# Designing a nanobody against the phosphocarrier protein HPr

The starting design was a 120-residue nanobody set against a mostly helical face of HPr from a Clostridiales bacterium. All structures and changes in binding described here were computed, and none was checked by experiment.

Target: MIKRKVTLGGTVPFTAQRAQQLVALANTFSANILLQDRRGSFNGKSLLGVLSLGKLTGLEVTLIAEGMDEEAAVDALTASLESENEPSLT

Starting nanobody: QVQLQESGGGLVQAGGSLRLSCAASGSTSDVFAYGWYRQAPGKEREFVAGILTGGHTYYADSVKGRFTISRDNDTVYLQMNSLKPEDTAVYYCAALSVLYYSEGGGYPYWGQGTQVTVSS

The two are predicted to dock like this:
Amino acid sequence: MIKRKVTLGGTVPFTAQRAQQLVALANTFSANILLQDRRGSFNGKSLLGVLSLGKLTGLEVTLIAEGMDEEAAVDALTASLESENEPSLT
Amino acid sequence: QVQLQESGGGLVQAGGSLRLSCAASGSTSDVFAYGWYRQAPGKEREFVAGILTGGHTYYADSVKGRFTISRDNDTVYLQMNSLKPEDTAVYYCAALSVLYYSEGGGYPYWGQGTQVTVSS
């Protein structure tokens, strides 16, 4: 099990598209994925769970992964959660 | 709408190297991640390496330090060094795009696979 604190993207709100990308990426891993903040724990493989993070810019969450691919999952999902601080490739 | 074609597989001696290529075509502008997976006979398909279109790479523990994923526009590569017999498998390229309101996600696009055989 790996826990890592992640700050959701700086000035960009957490949009429905971002939530869909995160859920799609999370579901490529066999590990269980949770996102945790002061309000509770949310399923990182569920669109409803990820949308519960809301659109709060600057929110810190704890990413929790447990499974055979937990290191790869934490690595990829951290990069995805933080990506809104940089321009996407277009 | 995305088509993926792998190439570069073959027979190689243990300790050798191979470079796999994956050419993506079609609606590639919606792809936000590419990955390599492999499946050995009688085993489940397993993750090997992934790359986000922003450049971030991530690897299965079993290949870290030996394999390198990279991307040049719509072509994805897997450089495989220090190959071992346990790396023998069919290697698949995969692409991930946004699926509106998708539950359960997953990679929607797969190539046909390329065989890698590592002999002792």

Numbering runs sequentially along each chain rather than by an antibody scheme. In CDR1, F32 rested on target Q21. In CDR2, L52 met target L25, H56 hydrogen-bonded to target D75 and lay against A79, and Y58 covered target F29, D75 and A76. In CDR3, L96 sat on target A24, L25 and T28, V98 on Q20 and Q21, and Y107 on T28. Framework F47 touched target A72, while target E71 formed a salt bridge with binder K64 and lay near the like charge of binder D61.

All mutations were in the nanobody. Each variant was made from, and compared with, the best design so far, called the reference.

## 1. H56F/L96N/E103G

H56F/L96N/E103G gave a large predicted loss, and no reliable pose emerged. Phenylalanine cannot reproduce histidine's hydrogen bond to target D75, and asparagine is a polar substitute for a leucine covering target A24 and L25. Either could have mattered; E103 had no steady contact.

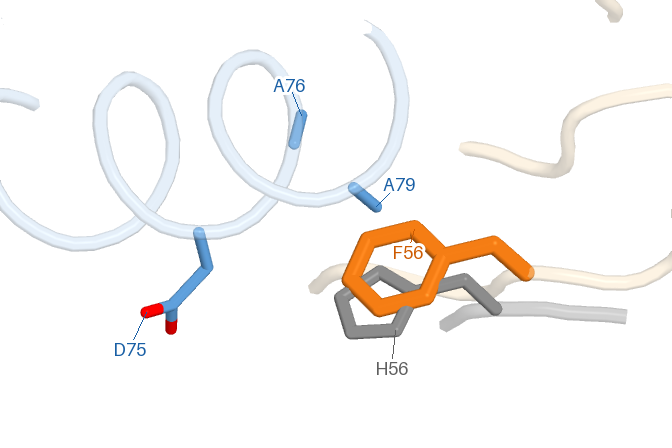
H56F beside target D75, A76 and A79, with the old side chain gray, the new one orange and target residues blue. Dashes in these pictures mark polar contacts in a single prediction; some don't hold up in repeat predictions, and the text doesn't count them.

## 2. V98L/G105K/Y107F

V98L/G105K/Y107F brought a predicted gain and became the reference. L98 still met target Q20 and Q21, perhaps covering them better with its longer side chain. F107 kept the contact with target T28 without a hydroxyl, and K105 only grazed target N27. Elsewhere, binder Y37 gained a hydrogen bond to the target T28 backbone, and binder Y101 to N27. No single mutation could be credited.

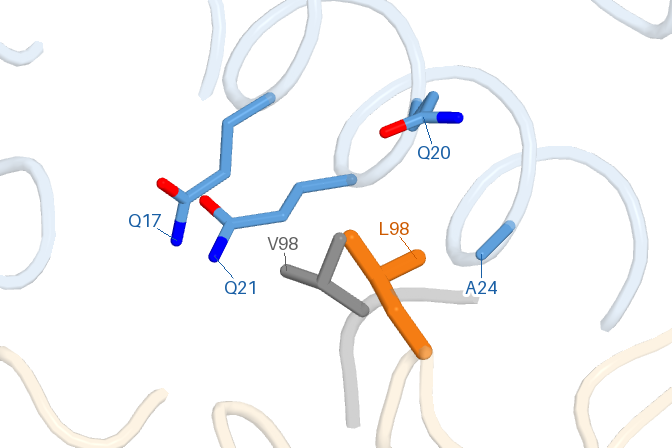
V98L beside target Q17, Q20, Q21 and A24.

## 3. L96N/L98V/F107Y

L96N/L98V/F107Y was expected to be a much weaker binder, and its placement was uncertain. Two mutations restored starting residues that had supported a pose before. Suspicion therefore fell on N96, which put an amide against the nonpolar target A24 and L25.

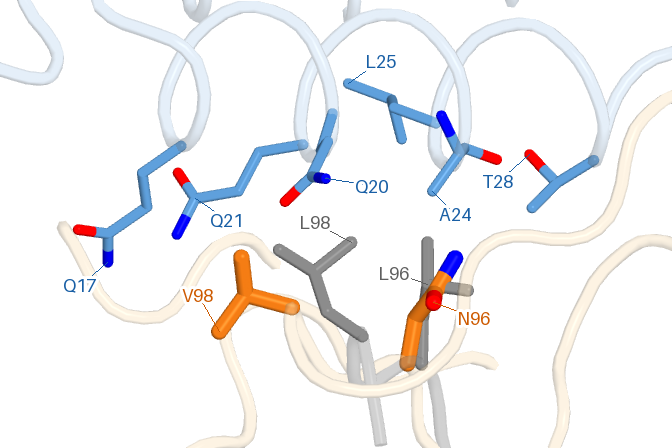
L98V and L96N beside target Q20, Q21, A24, L25 and T28.

## 4. Y58N/L96D/Y101L

A large predicted loss followed Y58N/L96D/Y101L, with no dependable pose. The variant removed the ring covering target F29 and the tyrosine bonded to target N27. It also placed a charge at position 96, probably costly to bury against target L25.

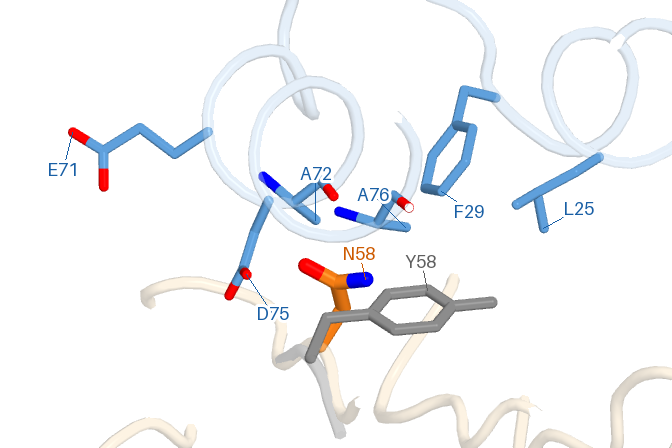
Y58N laid onto the earlier pose, near target F29, D75 and A76.

## 5. L52N/Y59N/G104N

L52N/Y59N/G104N also produced a large predicted loss and could not be placed reliably. Y59 and G104 had only brushed target A72 and N27, respectively. Giving up the hydrophobic pairing of binder L52 with target L25 was the likelier cause.

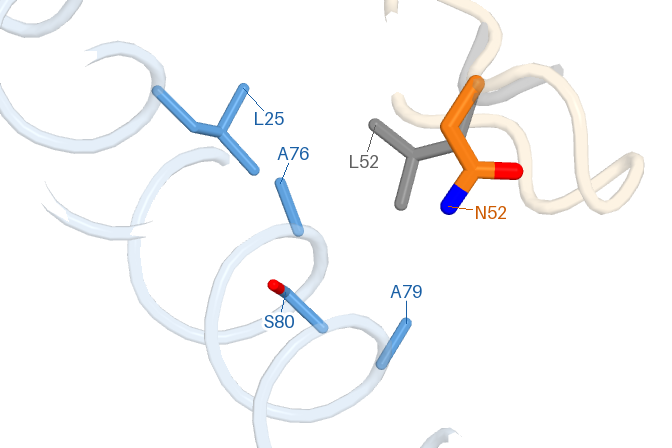
L52N laid onto the earlier pose, near target L25, A76, A79 and S80.

## 6. F32T/H56I/K105N

With F32T/H56I/K105N, a much weaker binder was expected, and the pose was unresolved. Threonine offers target Q21 far less surface than phenylalanine, and isoleucine has no side-chain donor for target D75. K105 had made only marginal contact.

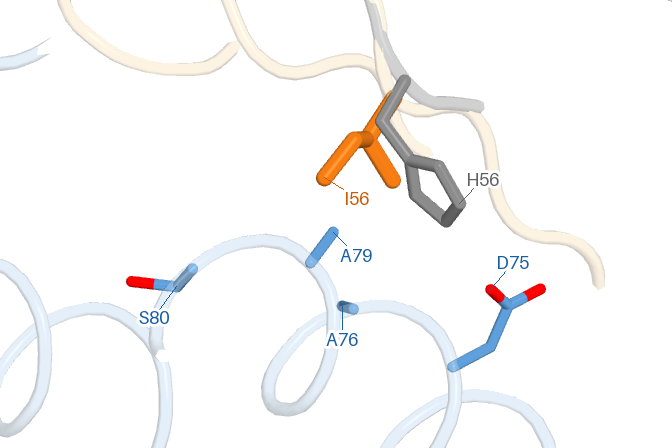
H56I laid onto the earlier pose, near target D75, A76 and A79.

## 7. Y59L/L96I/F107Y

Y59L/L96I/F107Y gave a large predicted loss. Yet I96 still met target A24, L25 and T28, Y107 stayed on T28, and L59 still brushed target A72. Binder F47 even gained contact with target F29. The contacts did not explain the result, although isoleucine's earlier branching may have fitted less well.

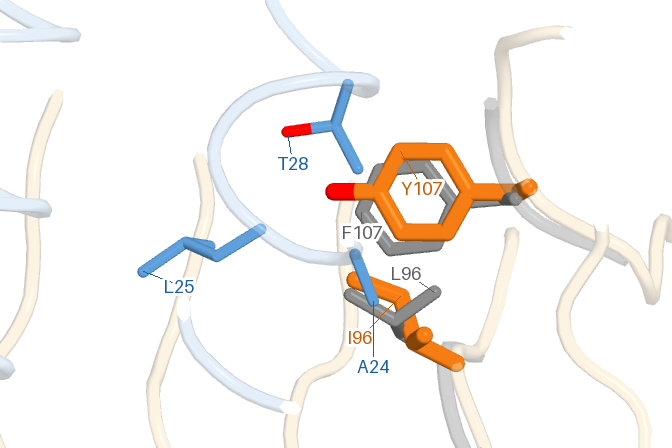
L96I and F107Y beside target A24, L25 and T28.

## 8. Y58R/Y101H/G104K

For Y58R/Y101H/G104K, the predicted loss was large and no trustworthy pose was found. Arginine might have paired with target D75, but it lacked tyrosine's ring for covering target F29 and A76. The shorter H101 may also have failed to reach target A24 and N27.

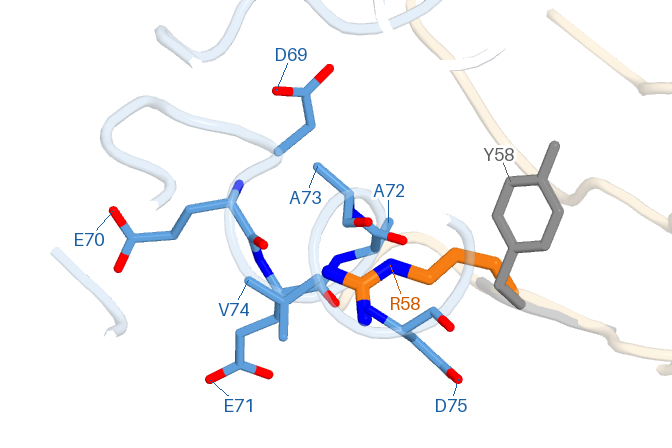
Y58R laid onto the earlier pose, near target E71, A72 and D75.

## 9. F32L/L98E/E103D

F32L/L98E/E103D was expected to be a weaker binder, and it adopted a different pose. Position 32 moved from target Q21 to A24, E98 lost the leucine's hold on target Q20 and Q21, and D103 lacked the hydrogen bond E103 had made to the backbone of target L47. Poorer coverage of Q21 may have allowed the shift.

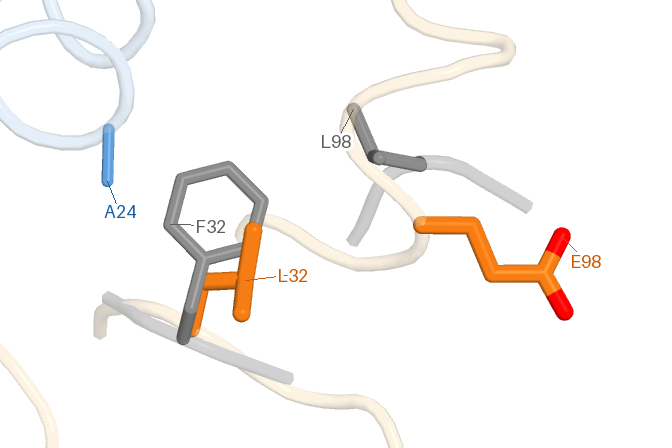
L98E and F32L near target A24, with the old binder laid onto the new pose.

## 10. H56M/Y58W/F107H

H56M/Y58W/F107H led to a large predicted loss, without a settled pose. Methionine could not donate a hydrogen bond to target D75, and histidine offered target T28 a more polar ring. Tryptophan kept position 58 aromatic but may have been too bulky.

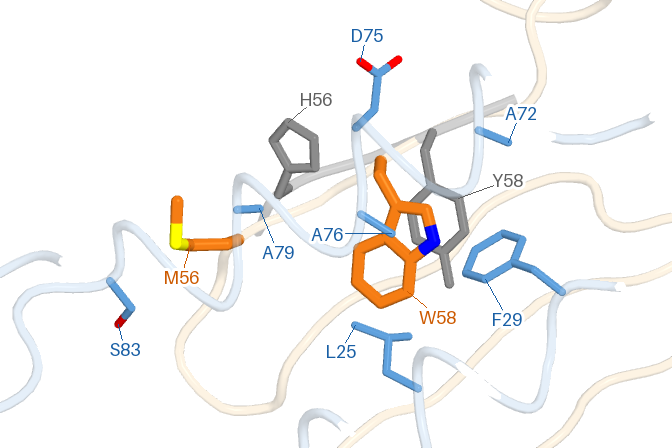
Y58W and H56M beside target F29, D75, A76 and A79.

## 11. F32V/Y59I/Y101W

A much weaker binder was expected from F32V/Y59I/Y101W, whose position on the target remained uncertain. Valine shortened the reach toward target Q21, while tryptophan enlarged the ring beside target A24 and N27 and removed its hydroxyl. Y59I altered only a marginal contact.

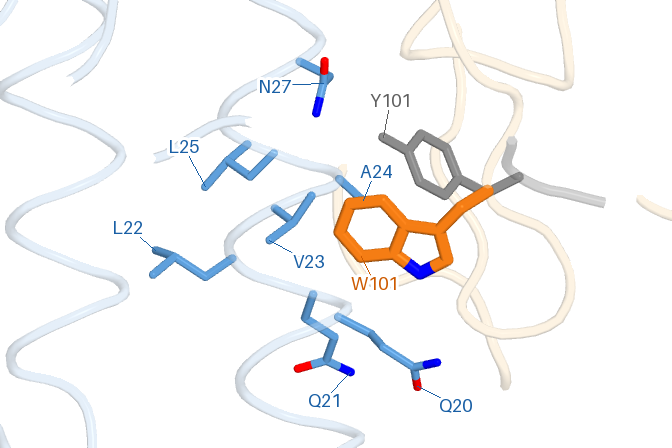
Y101W laid onto the earlier pose, near target Q20, A24 and N27.

## 12. D30S/P108N

D30S/P108N yielded a predicted gain and became the reference. Neither position steadily touched the target, before or after. Binder F32 gained contact with target A24, but binder F47 lost target A72, L96 lost T28, and Y101 lost its hydrogen bond to N27. These contacts did not account for the gain, which may have reflected altered loop shape.

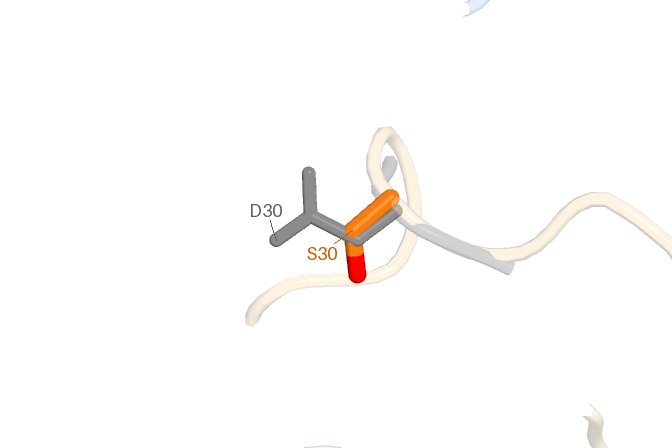
D30S, with no target residue close enough to be drawn.

## 13. Y59D/L96M

Y59D/L96M showed a large predicted loss and no reliable pose. Methionine is hydrophobic, but its flexible, unbranched chain may have fitted target A24 and L25 poorly. D59 also added negative charge near a region containing target E71 and D75.

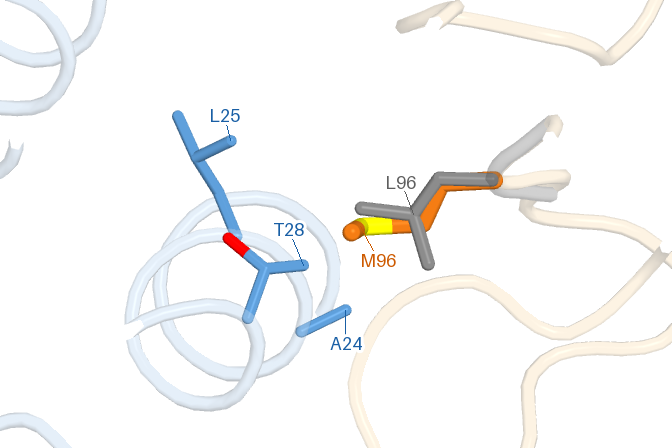
L96M laid onto the earlier pose, near target A24, L25 and T28.

## 14. F32N/Y58R

F32N/Y58R was expected to be a much weaker binder and sat differently on the target. N32 only skimmed target Q20 and A24, whereas F32 had covered Q21 and A24. R58 kept target F29 and hydrogen-bonded to T28 but left D75 and A76. The new bonds apparently did not compensate for the lost rings.

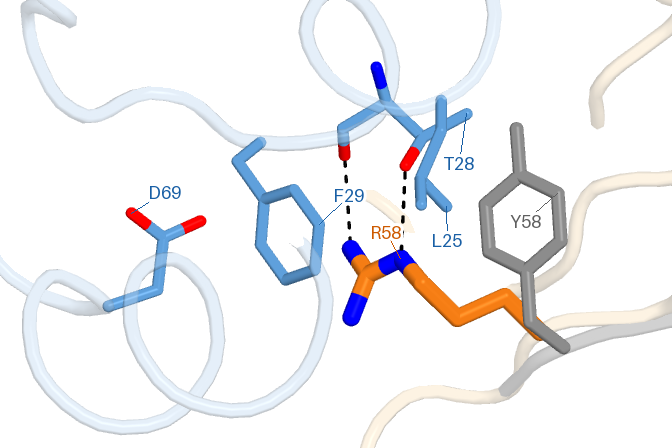
Y58R near target L25, T28 and F29, with the old binder laid onto the new pose.

## 15. F32T/L52T/G106R

The result of F32T/L52T/G106R was a large predicted loss, with no dependable placement. Small, polar threonines replaced the side chains covering target Q21, A24 and L25. Arginine may also have crowded the spot where G106 had skirted target N27 and T28.

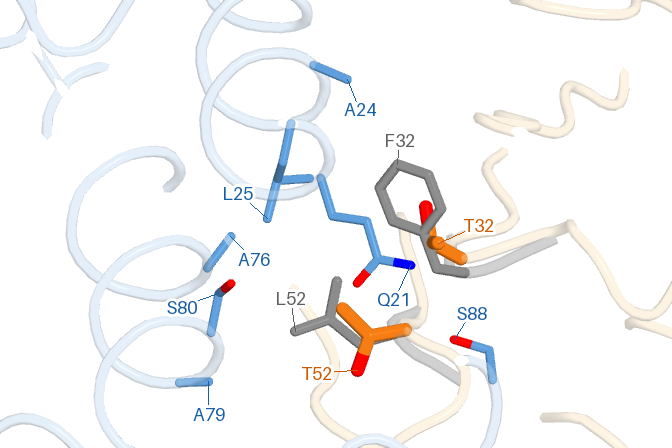
F32T and L52T laid onto the earlier pose, near target Q21, A24 and L25.

## 16. T53S/S102E/E103P

T53S/S102E/E103P was expected to be a stronger binder and became the reference. S53 newly brushed target P87, position 102 remained without steady contact, and P103 gave up the hydrogen bond to the target L47 backbone. Proline may have stiffened CDR3 usefully, but the contacts offered no clear explanation.

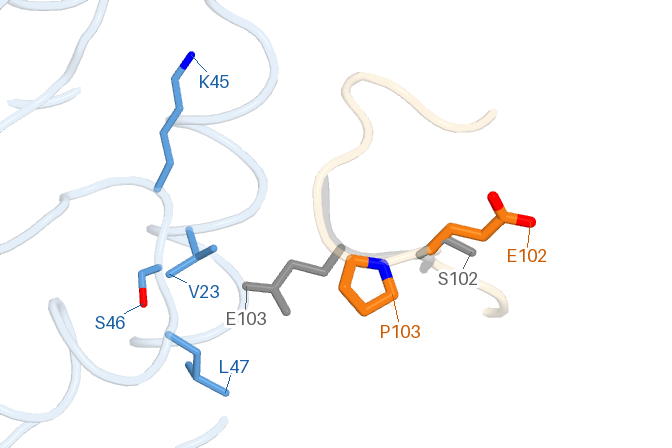
E103P and S102E near target V23, K45, S46 and L47.

## 17. S29G/S53T/L96M

S29G/S53T/L96M incurred a large predicted loss and gave no settled pose. S29 and S53 had only grazed target L89 and P87, respectively. Methionine at 96 was shared with variant 13, again suggesting a poor fit against target A24 and L25.

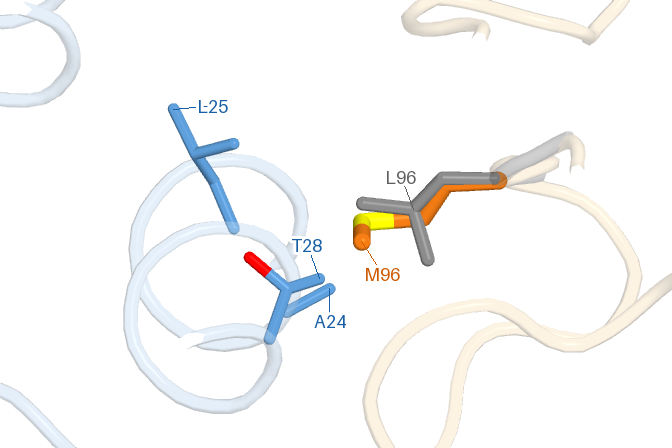
L96M laid onto the earlier pose, near target A24, L25 and T28.

## 18. V31F/L96Y/G104N

V31F/L96Y/G104N was expected to be a much weaker binder and could not be positioned with confidence. V31 had no steady contact, and G104 lay only lightly against target N27. Tyrosine may have been too large for leucine's place on target A24 and L25.

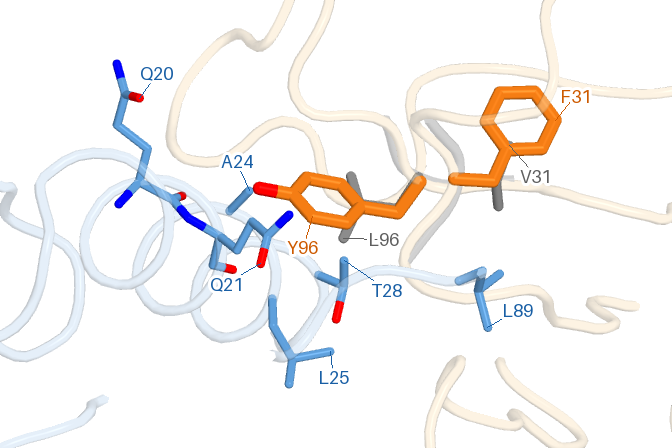
L96Y and V31F laid onto the earlier pose, near target A24, L25, T28 and L89.

## 19. L52V/S53Y

L52V/S53Y gave a large predicted loss. V52 still reached target L25 and Y53 lay more fully against target P87, but binder F32 lost target A24. The shorter valine or bulkier tyrosine may have disturbed the fit around CDR1.

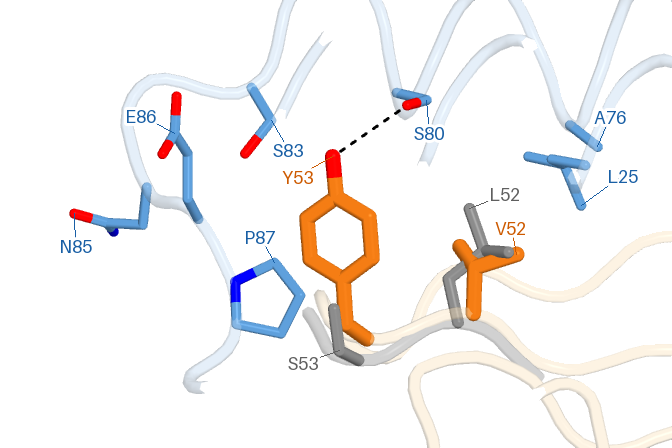
S53Y and L52V beside target L25, A76 and P87.

## The final design and what the target favors

Variant 16 was the best overall, with a confidently modelled interface and a large predicted gain over the start. It carried D30S/T53S/V98L/S102E/E103P/G105K/Y107F/P108N.

Final nanobody: QVQLQESGGGLVQAGGSLRLSCAASGSTSSVFAYGWYRQAPGKEREFVAGILSGGHTYYADSVKGRFTISRDNDTVYLQMNSLKPEDTAVYYCAALSLLYYEPGKGFNYWGQGTQVTVSS

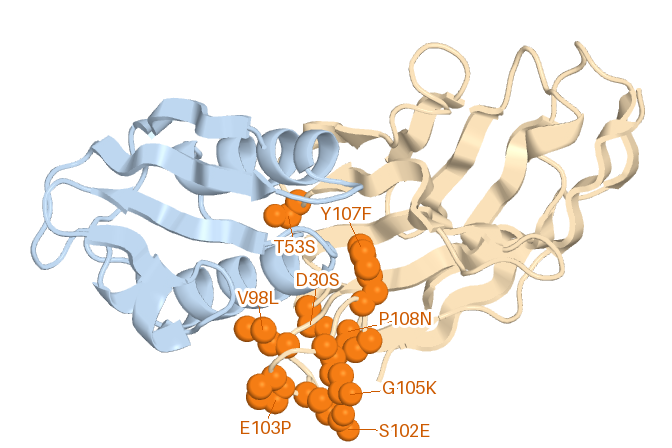
The final complex, with the target pale blue, the binder pale orange and side chains that differ from the start as orange spheres.

The predictions favored hydrophobic and aromatic coverage of the target's helices. Target A24 and L25 suited leucine at binder position 96, with another leucine at 52 against L25. Target Q20 and Q21 were covered by binder L98, Q21 and A24 by F32, A24 by Y101, and T28 by F107. On the neighboring helix, the models favored H56 hydrogen-bonding to target D75, Y58 spanning target F29, D75 and A76, and F47 resting on target A72.

Every variant that changed binder position 32, 52, 56, 58, 96 or 101 showed a predicted loss, as did those changing the peripheral Y59 or G104. Because mutations came in groups, individual blame remains an inference. The predictions argue against polar or charged replacements for the hydrophobic contacts, against removing the donor to target D75, and even against similar side chains of different shape at 96. They favor keeping this core while making modest changes, such as leucine at 98, and varying the loop positions around it.